# Mutating a helical minibinder against a cold-shock domain

The target is a cold-shock domain (CSD)-containing protein from Bacillota, or possibly one domain of it: MRGIVKFYSLVKGAGVIVADDHKEYPFKMADIVGVGLRRLSENQAVEFTPKELKATQVVAMGENA

The starting design is a 90-residue minibinder: QSLKKRLAKRALLRSIKKSKKIAKKYAKLAKGSVRADLTQFTKVLSATKIFLNAMEDGSEDAMSADTMIQLKKVRQEQLNDLINMYKASQ

Backbone model:
Amino acid sequence: MRGIVKFYSLVKGAGVIVADDHKEYPFKMADIVGVGLRRLSENQAVEFTPKELKATQVVAMGENA
Amino acid sequence: QSLKKRLAKRALLRSIKKSKKIAKKYAKLAKGSVRADLTQFTKVLSATKIFLNAMEDGSEDAMSADTMIQLKKVRQEQLNDLINMYKASQ
Repeated sequence: MRGIVKFYSLVKGAGVIVADDHKEYPFKMADIVGVGLRRLSENQAVEFTPKELKATQVVAMGENA
Repeated sequence: QSLKKRLAKRALLRSIKKSKKIAKKYAKLAKGSVRADLTQFTKVLSATKIFLNAMEDGSEDAMSADTMIQLKKVRQEQLNDLINMYKASQ
């Protein structure tokens, strides 16, 4: 499923995705696929796996310029 | 009851202190993007410490015990990743 990061806090390690189905999916930093800081920008396009109304396996798609 | 939350907070604060010391050491040695990432990681750790110390028990904005446990694990992974990136840049 695809969506856009509504907000993400590196400090709290949590955020929310607004998906293409117009629903909000909360996620944690642990759900982000990647290494290092696991940084996501507001309005970043992502792909994720919905599970129990949450986002898992969150993958950044391209970069916001 | 709230014992799990207090233990998780203490463990996270201790981990932040240790990780910040290590990250600062490597930031002094690193260059380029690895140095920038280590420096930003140090700032994120400091901000996390401030948030945790200002957090009120039972507040709706407070982190849950499970969130703090997960964050501790992820912060350790981030530090290890950044150290490995430094070593690869040698």

The site consists mainly of two target loops, one around Leu10 and Lys12 and another running from Val35 to Arg39, together with Lys28 and the helical residues Met29 and Ala30. The binder faces them with helices 2 and 3. All structures and binding outcomes here are computed predictions rather than measurements. Each design is made from, and compared with, the best so far, called the template.

## 1. L71Y

Binder Leu71, on helix 3, only grazes target Val11, Lys12 and Gly13. Tyrosine here is computed to be favorable, and this design becomes the template. The ring packs against target Val11, Lys12 and Met29, and the residue hydrogen-bonds to the Val11 backbone. Tyrosine probably helps by spanning a gap while supplying a polar anchor.

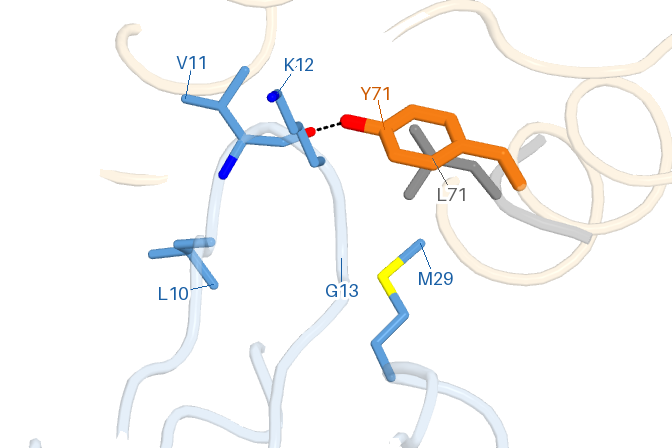
L71Y, with the old side chain gray, the new one orange, and target Leu10, Val11, Lys12, Gly13 and Met29 blue. Dashes in these pictures mark polar contacts in a single prediction; the text follows the consensus of the predictions, so the two can differ.

## 2. R75L

Arg75, on helix 3 of the binder, hydrogen-bonds to the backbone of target Leu10 and rests against Met29. Leucine is strongly disfavored by the calculation, and the template stands. No reliable binding pose emerges, plausibly because leucine has neither the reach nor the hydrogen-bond donors of arginine.

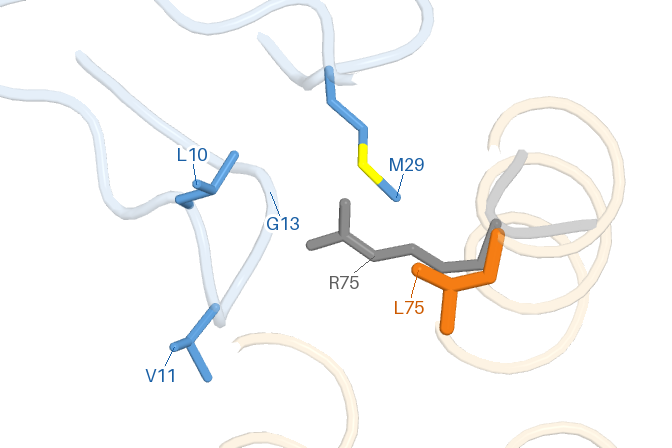
R75L overlaid on the template's pose, near target Leu10, Val11, Gly13 and Met29.

## 3. M85I

Binder Met85, late in helix 3, lies against target Val35. Isoleucine leaves predicted binding essentially unchanged, so methionine stays. Ile85 makes no persistent target contact, suggesting that this peripheral interaction contributes little.

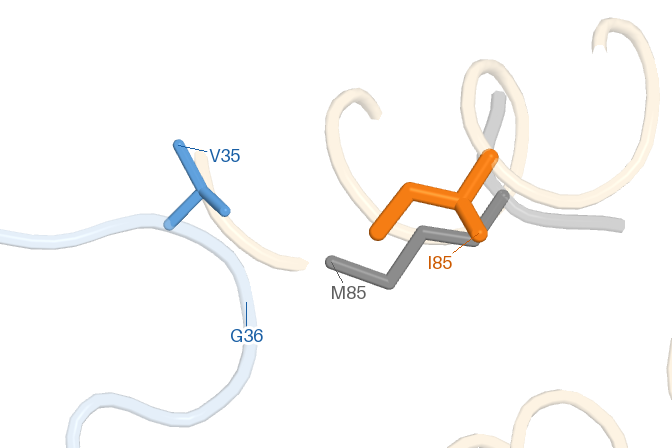
M85I beside target Val35 and Gly36.

## 4. D37E

Binder Asp37, on helix 2, touches target Leu37 and forms a salt bridge with Arg39. The glutamate design is a far poorer predicted binder and is set aside. It cannot be placed on the target with confidence. Since the charge is the same, the extra methylene may position the carboxylate badly.

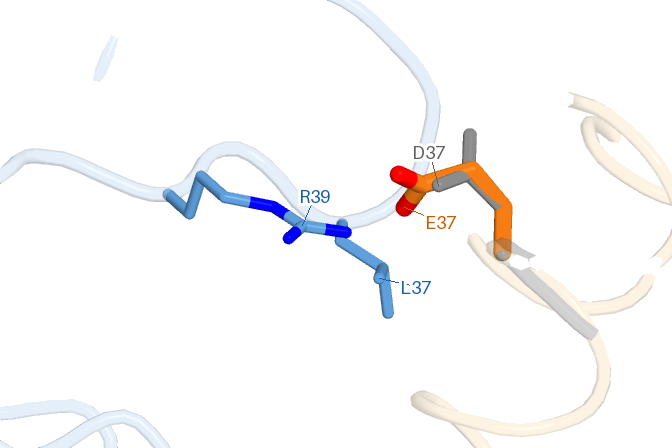
D37E superimposed on the template's pose, with target Leu37 and Arg39.

## 5. T48V and Y71G

Binder Thr48, on helix 2, brushes target Val11, while Tyr71 bonds to that residue's backbone and packs against Val11, Lys12 and Met29. The double mutation underperforms in silico and is dropped. Val48 now packs against Val11, but Gly71 has no stable contact, and binder Gln40 loses its hydrogen bond to target Arg39. Losing the ring is the likelier cause, although the mutations are not separated.

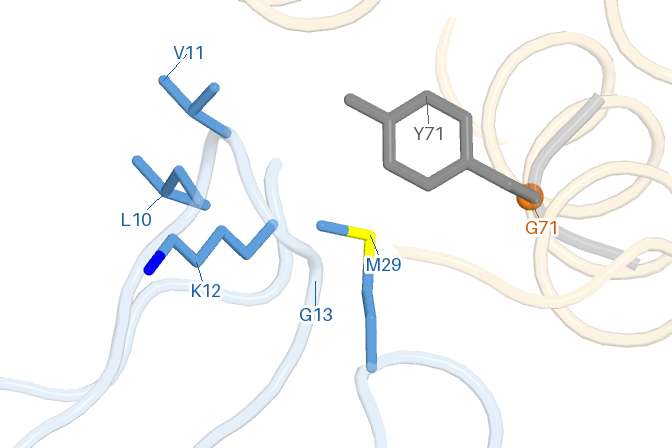
Y71G among target Leu10, Val11, Lys12, Gly13 and Met29.

## 6. F51A

Phe51, on the binder's helix 2, leans on target Lys12. Truncation to alanine is computed to be roughly neutral and is not adopted. The contact disappears, so the phenyl ring apparently adds little.

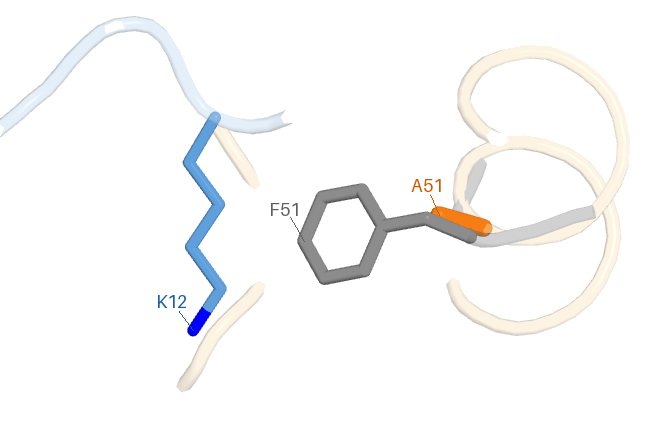
F51A next to target Lys12.

## 7. T48Y and V74Y

Binder Thr48 lies at the edge of target Val11, and binder Val74, on helix 3, fits against target Met29 and Ala30. Placing tyrosine at both positions is expected to hurt binding severely, and the template is kept. The prediction yields no dependable complex. Either ring could crowd the interface, but neither can be blamed individually.

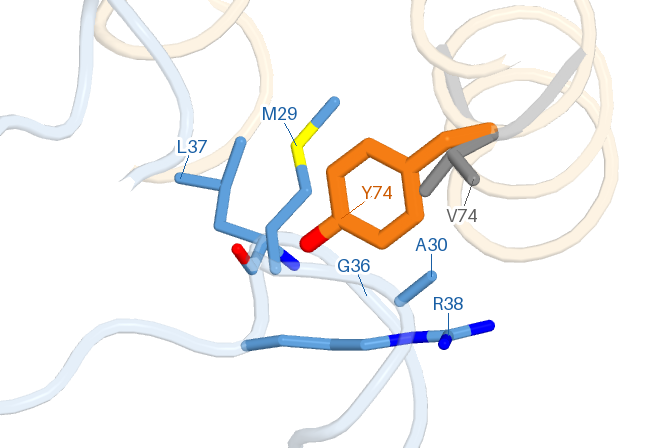
V74Y laid onto the template's pose, with target Met29, Ala30, Gly36, Leu37 and Arg38.

## 8. T48A

Binder Thr48, with its marginal contact to target Val11, now changes alone, to alanine. This design outperforms the template in silico and replaces it. Ala48 still scarcely reaches Val11, but binder Arg75 gains a hydrogen bond to the Val11 backbone. A smaller side chain may let the loop settle against the binder, and alanine also suits a helix better than threonine does.

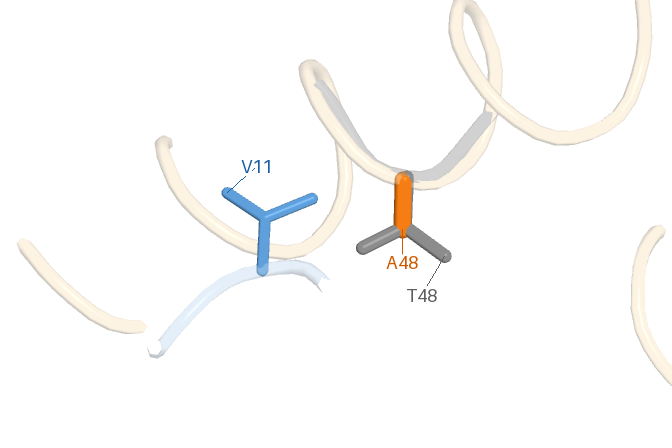
T48A facing target Val11.

## 9. F51W

Binder Phe51, which lies against target Lys12, becomes tryptophan. The calculation favors this mutation, and it is carried forward. Trp51 touches the same residue, so the contacts alone do not explain the gain. A broader ring may cover more of lysine's hydrocarbon stem, helping where phenylalanine does no better than alanine.

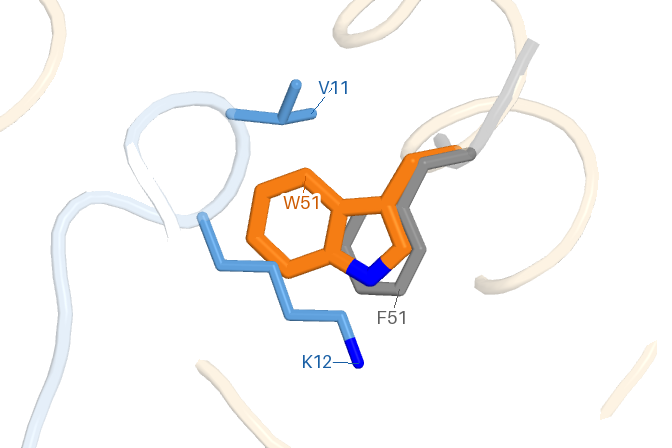
F51W with target Val11 and Lys12.

## 10. D81L

Binder Asp81, on helix 3, packs against target Val35 and Gly36 and hydrogen-bonds to the Gly36 backbone. Leucine is computed to be highly unfavorable, so aspartate remains. Leu81 retains only the Val35 contact, and other losses include the bond from binder Arg75 to target Val11. Removing a polar anchor probably shifts the binder across the site.

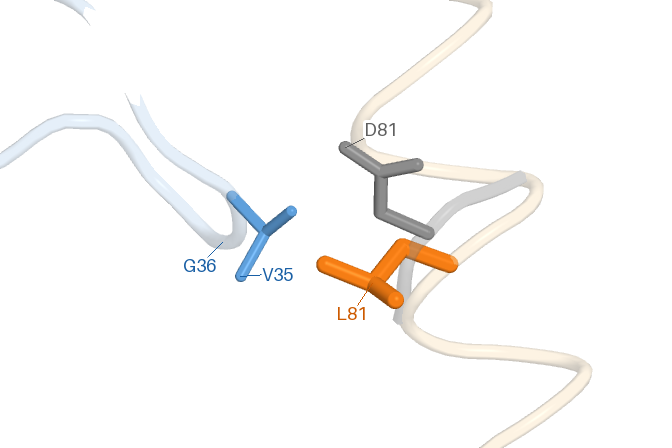
D81L alongside target Val35 and Gly36.

## 11. T67Y

In the template, Thr67 of helix 3 only skims target Lys28. Tyrosine makes no appreciable difference in silico and is not retained. It does pack against Lys28 and hydrogen-bond to the backbone of target Lys12 and Gly13. The cost of stripping water from these groups may cancel the benefit.

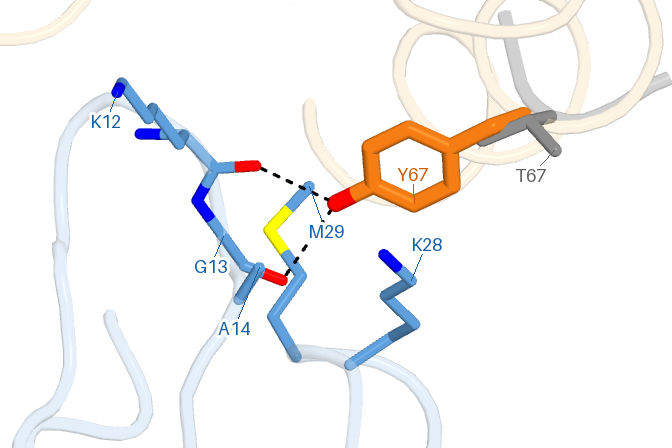
T67Y near target Lys12, Gly13, Ala14, Lys28 and Met29.

## 12. M85I

Binder Met85 still touches target Val35 when isoleucine is tried on the updated template. Predicted binding is again about the same, and the template stays. The contact is lost as in design 3, reinforcing the inference that it is dispensable.

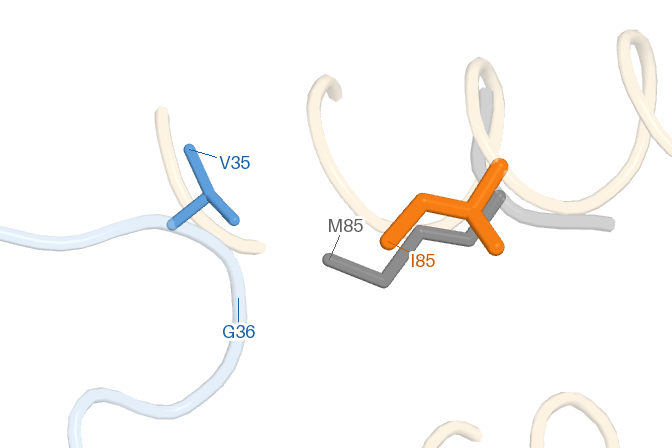
M85I with target Val35 and Gly36.

## 13. F41D

Binder Phe41, on helix 2, packs against target Leu37. Aspartate underperforms drastically in silico and is rejected. No trustworthy pose is found, probably because a short, charged side chain cannot replace a hydrophobic ring against leucine.

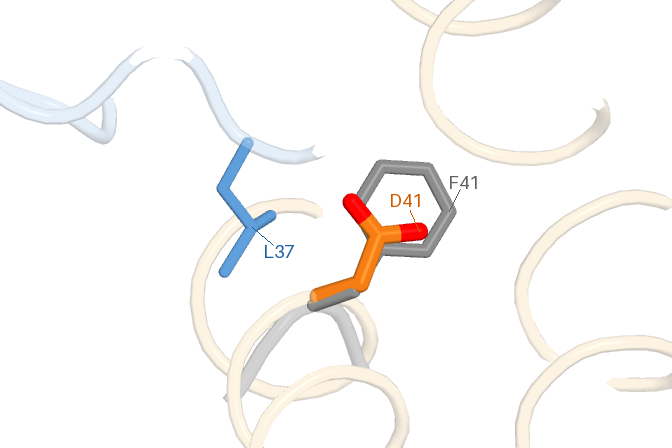
F41D overlaid on the template's pose, beside target Leu37.

## 14. D37L and Q70V

Binder Asp37 contacts target Leu37 and pairs with Arg39, while binder Gln70, on helix 3, rests on target Ala30. The double mutant is a better predicted binder and becomes the template. Both new side chains touch these partners only lightly, the salt bridge is gone, and binder Met85 leaves target Val35. The contacts do not account for the improvement, and neither mutation can be credited alone.

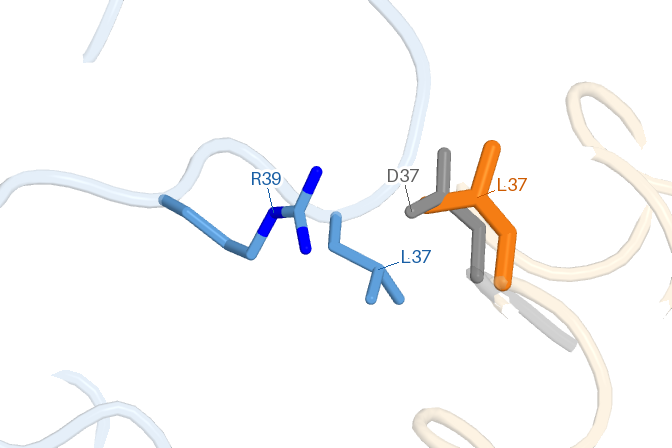
Binder mutation D37L beside target Leu37 and Arg39.

## 15. F41V

Binder Phe41, still set against target Leu37, now becomes valine. The calculation heavily disfavors the change, and phenylalanine is kept. As with aspartate, the binding pose is uncertain. Hydrophobicity alone seems insufficient, and the position probably needs the ring's size and reach.

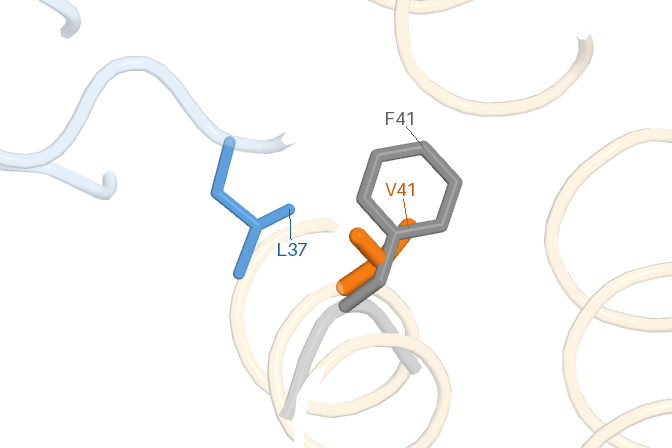
F41V superimposed on the template's pose, with target Leu37.

## 16. V44F and D81N

Binder Val44, on helix 2, packs against target Leu10, and binder Asp81 touches target Val35 and bonds to the Gly36 backbone. Together the mutations are expected to hurt binding greatly, and neither is kept. No convincing complex is predicted. Phenylalanine may be too bulky, or neutral asparagine a weaker hydrogen-bond acceptor, but this design cannot distinguish the two.

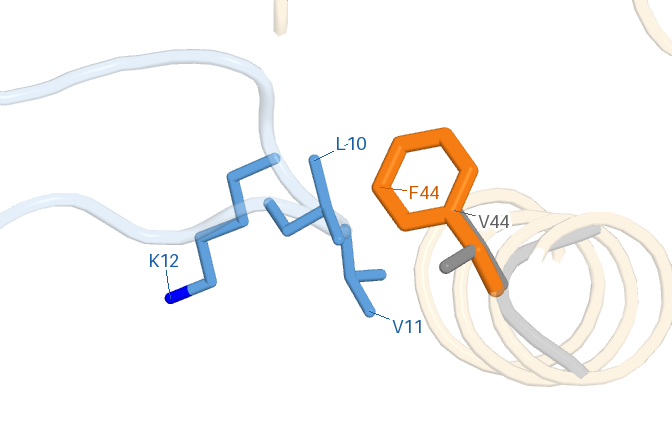
V44F laid onto the template's pose, near target Leu10, Val11 and Lys12.

## What this target wants from a binder

Design 14 is the best overall, combining D37L, T48A, F51W, Q70V and L71Y. It is a far better predicted binder than the starting design, and its interface is modelled with confidence.

Its sequence is: QSLKKRLAKRALLRSIKKSKKIAKKYAKLAKGSVRALLTQFTKVLSAAKIWLNAMEDGSEDAMSADTMIVYKKVRQEQLNDLINMYKASQ

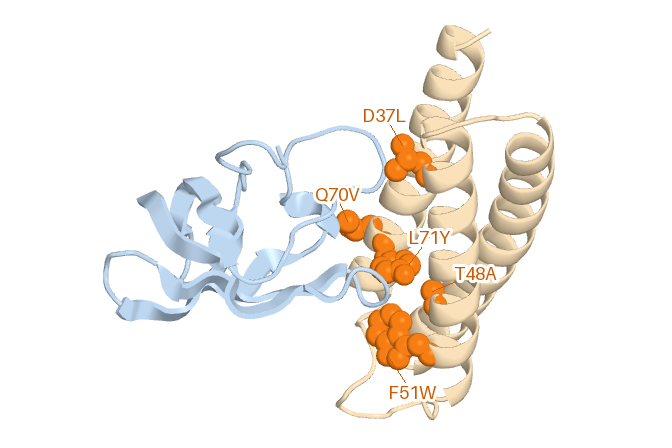
The final complex, with the target pale blue, the binder pale orange and the side chains that differ from the start as orange spheres.

The predictions favor a binder that hydrogen-bonds to the backbone of both target loops. Binder Tyr71 and Arg75 hold the target's Leu10–Val11 segment, while binder Gln78 and Asp81 hold its Gly36–Leu37 segment. Hydrophobic packing surrounds these anchors, with binder Phe41 on target Leu37 and binder Trp51 on target Val11 and Lys12. A small alanine is favored at binder position 48. Binder Gln40 and Glu77 engage target Arg39 and Arg38, respectively, although they, like Gln78, are untested by mutation.

The calculations argue against leucine at binder positions 75 and 81, smaller residues at 41, and glutamate at 37, even though the salt bridge there can be given up in the D37L and Q70V pair. Compact valines appear safer than aromatic rings at 44 and 74, on the evidence of double mutants only. The changes tried at 67 and 85 matter little, a reminder that gaining or losing a contact need not alter predicted binding.